# Fitting a nanobody to a thioredoxin's loop and strand

A phenylalanine sits in a loop of the thiol reductase thioredoxin from Paenibacillus, offering a binder an aromatic ring to gather around. The starting nanobody covered that ring and a nearby leucine, while its CDR3 loop reached a strand of the target. All structures and effects described here are a model's predictions, plausible but untested by experiment.

Target sequence: MKSLNSVEQVREEIQSKRLQLLLLKMHNCSVCEAVQPQTARLLEDYPQIAGAYIYVEDAPELASEYLIFTSPVLILFYEGKEVYRAARFIRFAELEQQLEGYASLLES

Starting nanobody: EVQLVESGGGLVQPGRSLTLSCAASGFTVSTSVNGWYRQAPGKQRELVAAIWGGIYYYADSVKGRFTISRDNAKNSIYLQMNSLRPEDTALYYCAAAVLGARGVYWGQGTQVTVSS

Predicted starting complex, target first:
């Protein structure tokens, strides 16, 4: 997954990619450290979906821009719009269903 | 069209209680992420309380005194504020993260002033 370290980089990724999965994580978060490799492994099956992560501490504006109050948070953006969100207790079967559905839209 | 309309602000004495309401239209509060922010003069806007499904957040400064809730039938979000202090004086905003949006929607805000 691509590492981002500013709110400007996040906005550029969301704007430039048709389908972007963003992981918002915090330092000293053991759940985040478990979720990230599972997310990266899942994205190997969906090369059309851009994957990126950011520490919320590096871009605190994101907390108010997307109402982030827990970690980890996964947000799926389709053409710059939030279309799915999951937090803390990530249900990877649900996440995969969303990725598959939106990836199919790109194949149109 | 998404709208958030706050009400219930006012001038209250320290130690008293106040309930803020946020009427939502154009989306369903039960499927959104909802929060209350506040901004005091000369300070940055801060998250006071938030709710998403069964996940709750309260800022340390309000924990035990404030309670966020929602009423799905009225499509509304509430902030119960007890034991109010002068430092709670701020403009309070209702906020929602809604699917299909390019970011959070905000209300216009409702003023809360705690002064003797």

Residues are numbered sequentially along each chain, without an antibody scheme. Each variant was made from, and compared with, the best nanobody so far, called the baseline.

## The CDR3 backbone and its neighbours

The first variant combined Ala95→Leu, Ala96→Met, Gly100→Glu and Gly103→Trp. Both alanines had grazed the target's Leu67, Gly100 had made a backbone hydrogen bond with its Glu82, and Gly103 had brushed its Glu65 and Tyr66. The variant was predicted to bind far worse, and had no reliable placement on the target. Enlarging four small residues may have crowded the loop.

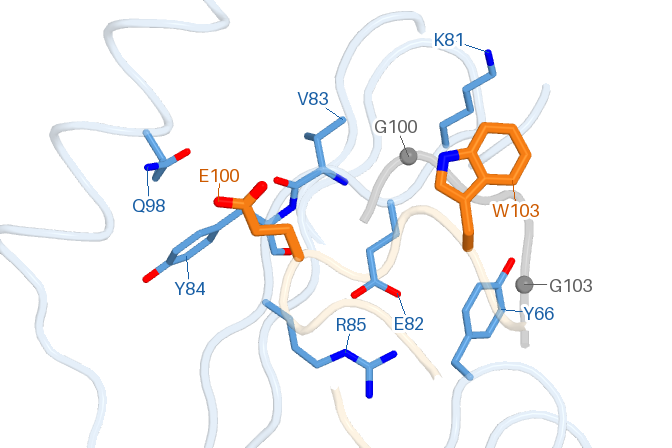
Gly100→Glu and Gly103→Trp laid onto the baseline pose near target Tyr66 and Glu82, with old side chains gray, new ones orange and target residues blue. In every panel, a dashed line is a polar contact in that particular model; the text counts only contacts that most of the models share.

Next came Trp52→Asp, Arg102→Pro, Gly103→Leu and Val104→His. Trp52 had covered target Phe69 and Arg85 through Ala87, and Arg102 had hydrogen-bonded to the backbone of target Glu79. Val104, beside the lightly engaged Gly103, had lain against target Glu65 through Leu67. This combination underperformed badly in silico and gave no trustworthy complex. Losing a large ring and stiffening CDR3 with proline could both have contributed.

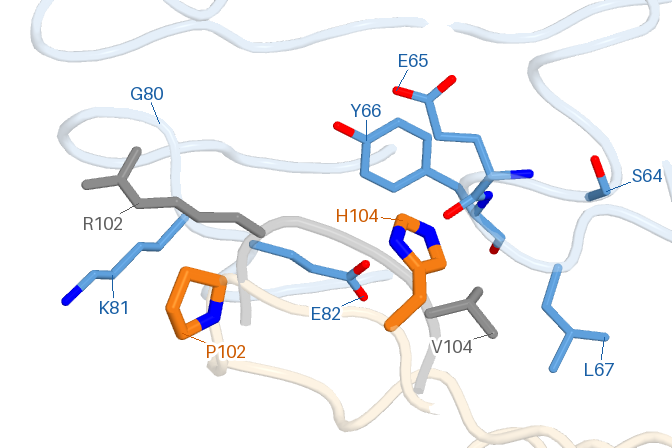
Val104→His and Arg102→Pro laid onto the baseline pose near target Glu65, Leu67 and Lys81.

## Around the target's Leu67 and Arg85

Gly54→Asp changed a residue with no lasting target contact, while Ala97→Thr changed one resting on target Leu67. The pair was predicted to bind better and became the baseline. Thr97 kept Leu67 and also reached target Arg85, and the binder's Trp52 picked up target Val73. Asp54 stayed out of contact, so threonine filling a little spare room is a plausible explanation, though neither mutation was tested alone.

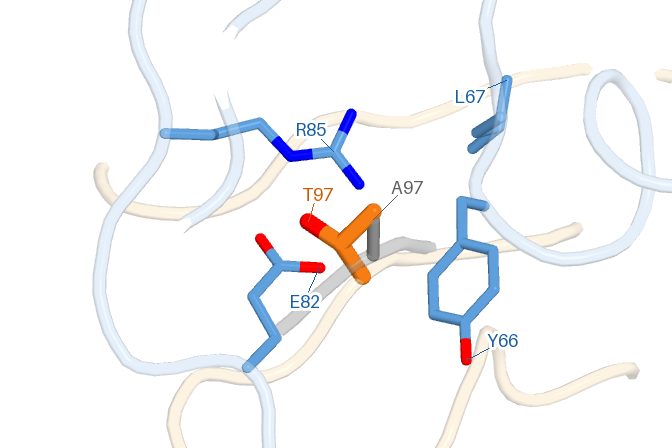
Ala97→Thr beside target Tyr66, Leu67 and Arg85.

The next variant carried Trp52→Phe, Gly53→Glu, Val98→Tyr and Val104→Ala. Trp52 had spanned target Phe69, Thr70, Val73 and Arg85 through Ala87. Gly53 had no steady partner, Val98 had skimmed target Glu82, and Val104 had met target Glu65 through Leu67. The variant outperformed the baseline in silico, and all four mutations were carried forward.

Phe52 gave up Thr70 and Val73 but held the rest. Ala104 retained Leu67 and a backbone hydrogen bond with Glu65, while Glu53 and Tyr98 added no contacts. Elsewhere, the binder's Ile55 gained target Thr70 and Ala87, and its Ala95 settled against Leu67. In this new baseline, Thr97 also hydrogen-bonded to target Arg85. The smaller side chains may have let their neighbours sit closer.

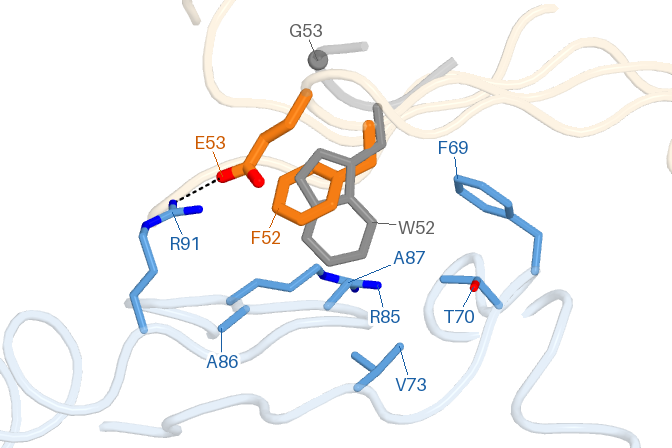
Trp52→Phe and Gly53→Glu with target Phe69, Thr70 and Arg85 through Ala87.

## The rim of the target's Phe69

Tyr57→Met replaced a ring lying against target Phe69, and Ala101→Phe replaced a residue whose backbone bonded to target Glu82. Predicted binding was far worse, with no dependable pose. The cost might have come from losing an aromatic pairing, adding bulk beside the strand, or both.

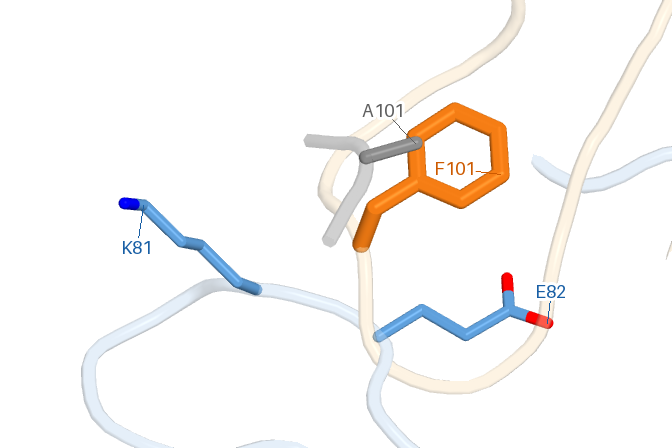
Ala101→Phe laid onto the baseline pose beside target Lys81 and Glu82.

Val33→Met, Ile55→Trp, Ala96→Ser and Ala104→Thr were tried together. Val33 and Ile55 had both bordered target Phe69, while Ala104 and, faintly, Ala96 had touched target Leu67. The variant fell far below the baseline in silico, and its position was uncertain. Methionine and tryptophan preserve hydrophobic character, but may have been too large here.

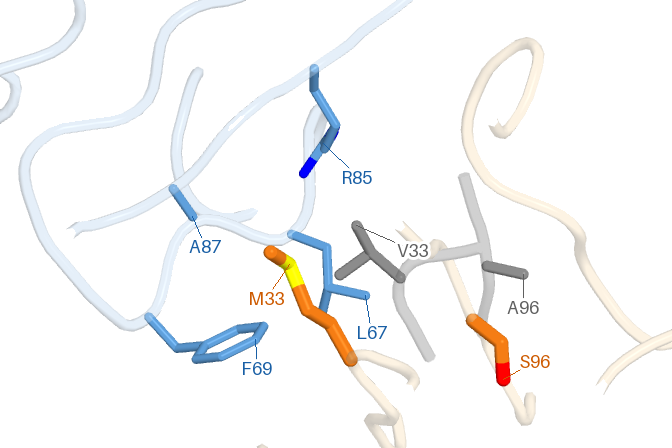
Val33→Met and Ala96→Ser with target Leu67, Phe69 and Arg85.

Phe52→Thr and Ile55→Leu altered two residues that shared target Phe69 and Ala87. The pair was predicted to bind much worse. Thr52 only grazed target Thr70, and Leu55 scarcely reached target Arg88. The binder's Leu47 gained contact with Phe69, but its Thr97 lost target Tyr66 and the bond to Arg85. Removing the ring while moving its neighbour's branch probably disturbed the fit beyond CDR2.

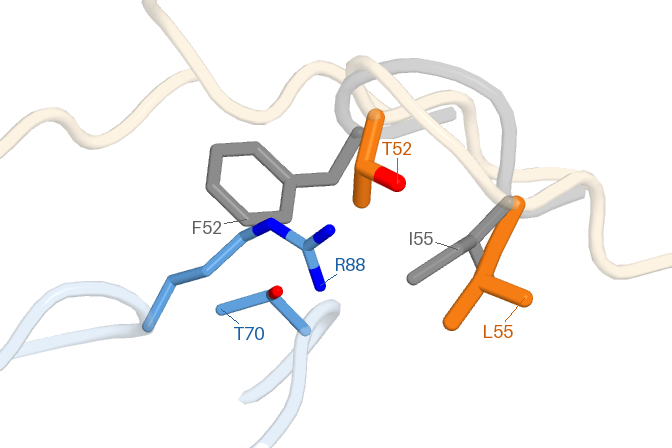
Ile55→Leu and Phe52→Thr near target Thr70 and Arg88, with the old binder laid onto the new pose.

## Where CDR2 and CDR3 meet the target

Thr97→Phe came with Tyr98→Arg. Thr97 had nestled against target Tyr66 and Leu67 while bonding to Arg85, whereas Tyr98 had only brushed target Glu82. The variant underperformed heavily in silico and could not be placed reliably. Phenylalanine lacks threonine's hydroxyl and likely needed more room than was available.

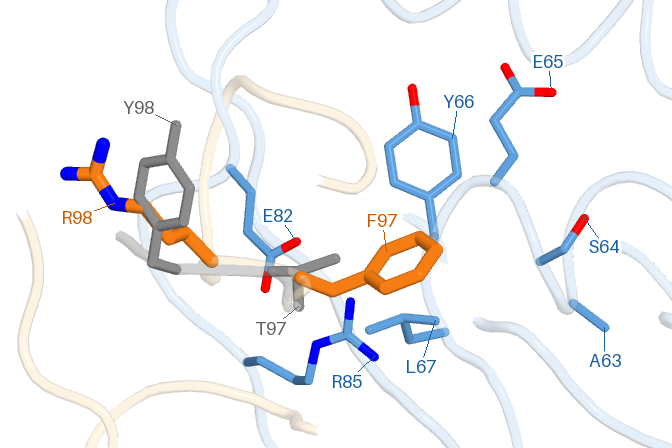
Thr97→Phe and Tyr98→Arg laid onto the baseline pose near target Tyr66, Leu67, Glu82 and Arg85.

Ile55→Pro and Arg102→Thr followed. Ile55 had touched target Phe69, Thr70, Ala87 and Arg88, and Arg102 had run along target Gly80 and Lys81 to the Glu79 backbone. Binding was predicted to be far worse, and no convincing complex emerged. Proline may have bent CDR2, and threonine was probably too short to replace arginine's reach.

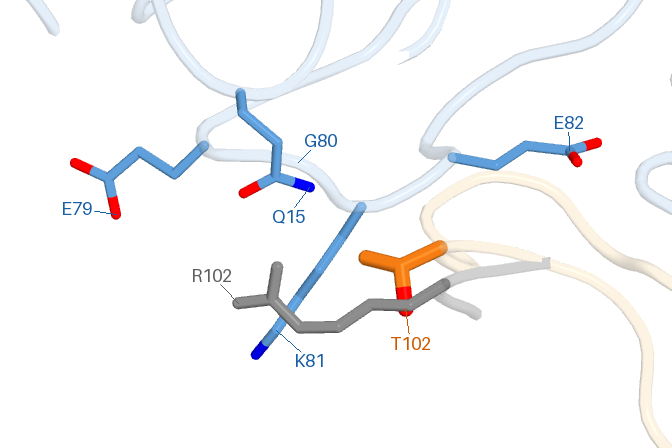
Arg102→Thr laid onto the baseline pose near target Glu79, Gly80 and Lys81.

Glu53→Gly removed a side chain with no steady partner, and Leu99→Pro changed one leaning on target Val83. The variant performed about the same in silico, so the baseline stayed. Pro99 touched target Glu82 and Val83 only lightly, suggesting that leucine's contact was dispensable, unless the two mutations offset each other.

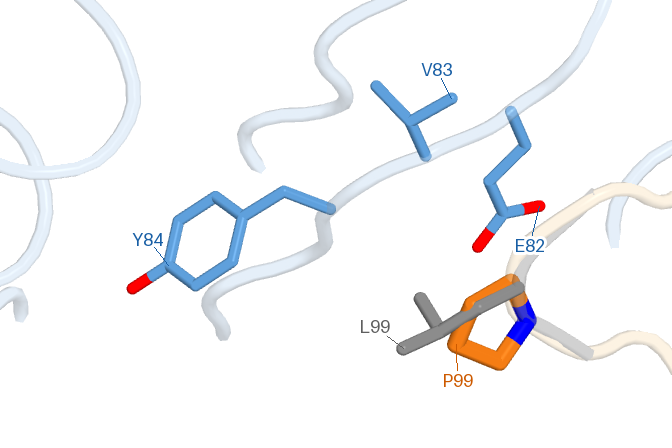
Leu99→Pro beside target Glu82, Val83 and Tyr84.

Another variant joined Val33→Ile, Ala50→Pro, Glu53→Lys and Thr97→Val. Val33 and Ala50 had flanked target Phe69, Glu53 had been free of contacts, and Thr97 had bonded to target Arg85. It was predicted to bind far worse, leaving no reliable pose to inspect. Valine mimics threonine's shape without its hydrogen bond, though proline or extra bulk beside Phe69 could equally have been responsible.

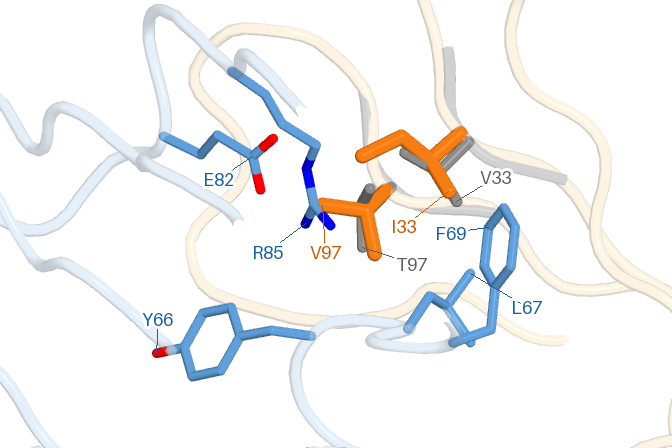
Val33→Ile and Thr97→Val laid onto the baseline pose near target Leu67, Phe69 and Arg85.

Ser30→Arg and Glu53→Arg, at positions without lasting contacts, accompanied Phe52→Tyr and Thr97→Ala, at positions that both met target Arg85. The set greatly underperformed in silico, with its placement unresolved. Alanine could not keep threonine's hydrogen bond, and the added positive charge may have been unwelcome near the target's arginines.

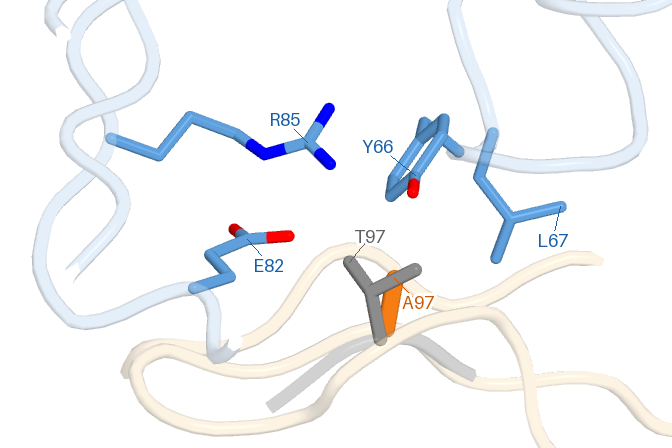
Thr97→Ala laid onto the baseline pose beside target Tyr66, Leu67 and Arg85.

## Along the target's strand, from Lys81 to Ala87

Tyr98→Gly and Gly100→Arg both changed neighbours of target Glu82, which Tyr98 had skimmed and Gly100 had held through the backbone. The variant was predicted to bind much worse. Both contacts survived, but the binder's Thr97 lost target Tyr66 and its bond to Arg85, and Arg102 lost its bond to target Glu79. Relocating a flexible glycine may have reshaped CDR3.

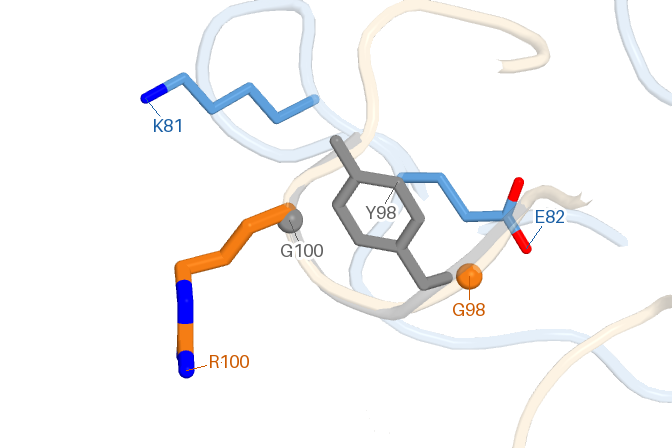
Gly100→Arg and Tyr98→Gly beside target Lys81 and Glu82.

Phe52→Asp replaced the ring covering target Phe69 and Arg85 through Ala87, and Gly100→Glu changed a backbone partner of target Glu82. The pair underperformed in silico, though not drastically. Asp52 kept only Phe69, and the bond from Thr97 to Arg85 disappeared. Glu100 maintained its backbone bond and added contact with target Lys81. A short, charged aspartate seems a poor substitute for a broad ring, even near an arginine.

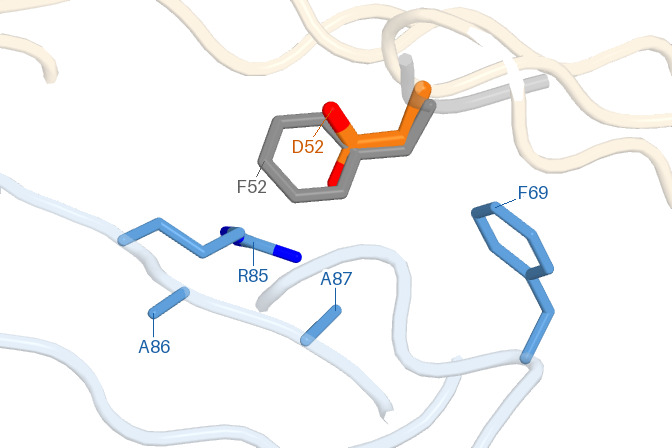
Phe52→Asp with target Phe69 and Arg85 through Ala87.

Phe52→Trp was combined with Tyr56→Leu, Tyr98→Arg and Gly100→Glu. Phe52 had bridged target Phe69 and the strand, Tyr56 had grazed Phe69, and Tyr98 and Gly100 had adjoined target Glu82. Predicted binding was far worse. Trp52 matched phenylalanine's contacts and Glu100 kept the backbone bond, but Leu56 and Arg98 had no steady partners. Ile55 lost target Thr70 and Ala87, and Thr97 lost its bond to target Arg85. The larger ring may have held its neighbours away, although its effect was not isolated.

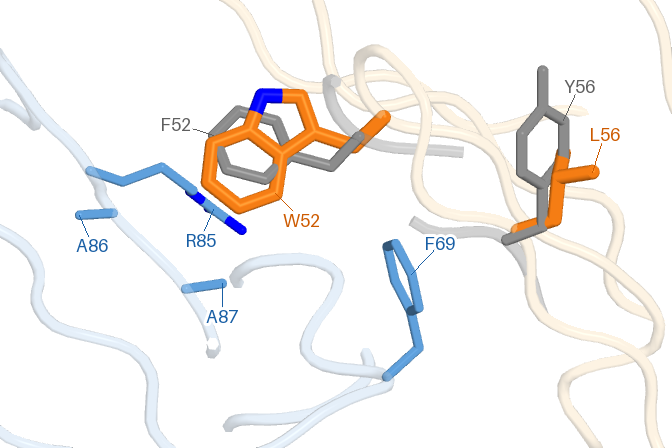
Phe52→Trp and Tyr56→Leu with target Phe69 and Arg85 through Ala87.

Phe52→Trp also appeared with Glu53→Asp, Tyr98→Leu and Arg102→Tyr. Phe52 had covered target Phe69 and the strand, Glu53 and Tyr98 had touched little or nothing, and Arg102 had bonded to target Glu79. This variant underperformed by a wide margin in silico. The first three positions kept much the same contacts, while Tyr102 lay along target Gly80 and Lys81 without bonding to Glu79. Ile55 lost target Ala87, and Thr97 again lost its bond to target Arg85. The missing hydrogen bonds likely contributed.

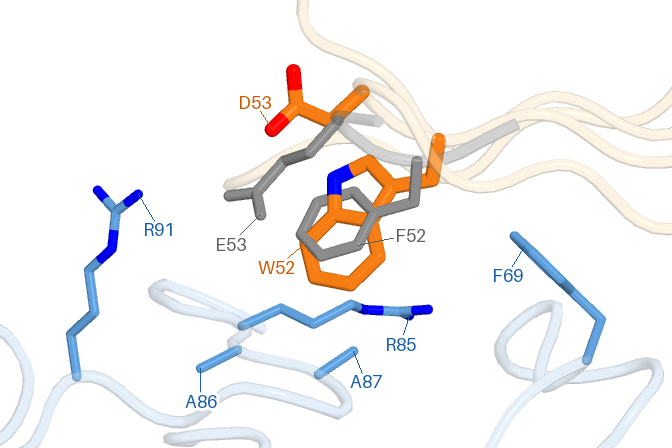
Phe52→Trp and Glu53→Asp with target Phe69, Arg85, Ala87 and Arg91.

## What this surface wants

The best design carried Trp52→Phe, Gly53→Glu, Gly54→Asp, Ala97→Thr, Val98→Tyr and Val104→Ala. It was predicted to bind far better than the starting nanobody, with a confidently modelled interface.

Final nanobody: EVQLVESGGGLVQPGRSLTLSCAASGFTVSTSVNGWYRQAPGKQRELVAAIFEDIYYYADSVKGRFTISRDNAKNSIYLQMNSLRPEDTALYYCAATYLGARGAYWGQGTQVTVSS

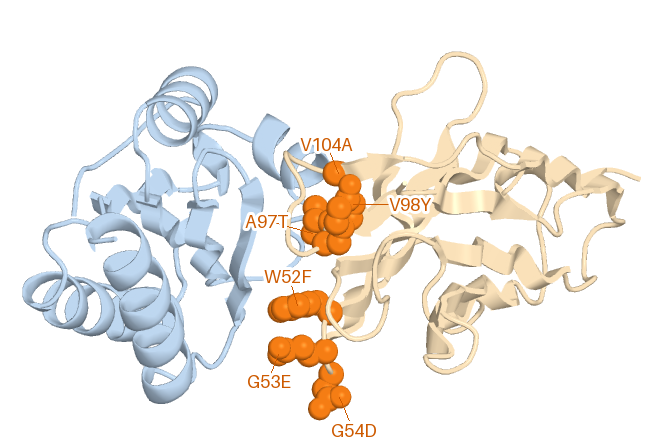
The final complex, with the target pale blue, the binder pale orange and side chains that differ from the start shown as orange spheres.

The predictions favor a snug hydrophobic rim around target Phe69, built from the binder's Val33, Ala50, Phe52, Ile55 and Tyr57. Beside target Leu67 they favor small residues: alanines at binder positions 95 and 104, and a threonine at 97 that can hydrogen-bond to target Arg85. Along the strand, they favor keeping the binder's Gly100 and Ala101 paired with the backbone of target Glu82, and its Arg102 reaching target Glu79. Binder positions 53 and 99 looked more forgiving.

Most mutations were judged only in company, so the warnings are tentative. The predictions argue against adding bulk beside the target's Leu67 or Phe69, replacing the binder's ring at 52 with a small polar side chain, and changing CDR3 in ways that cost it hydrogen bonds.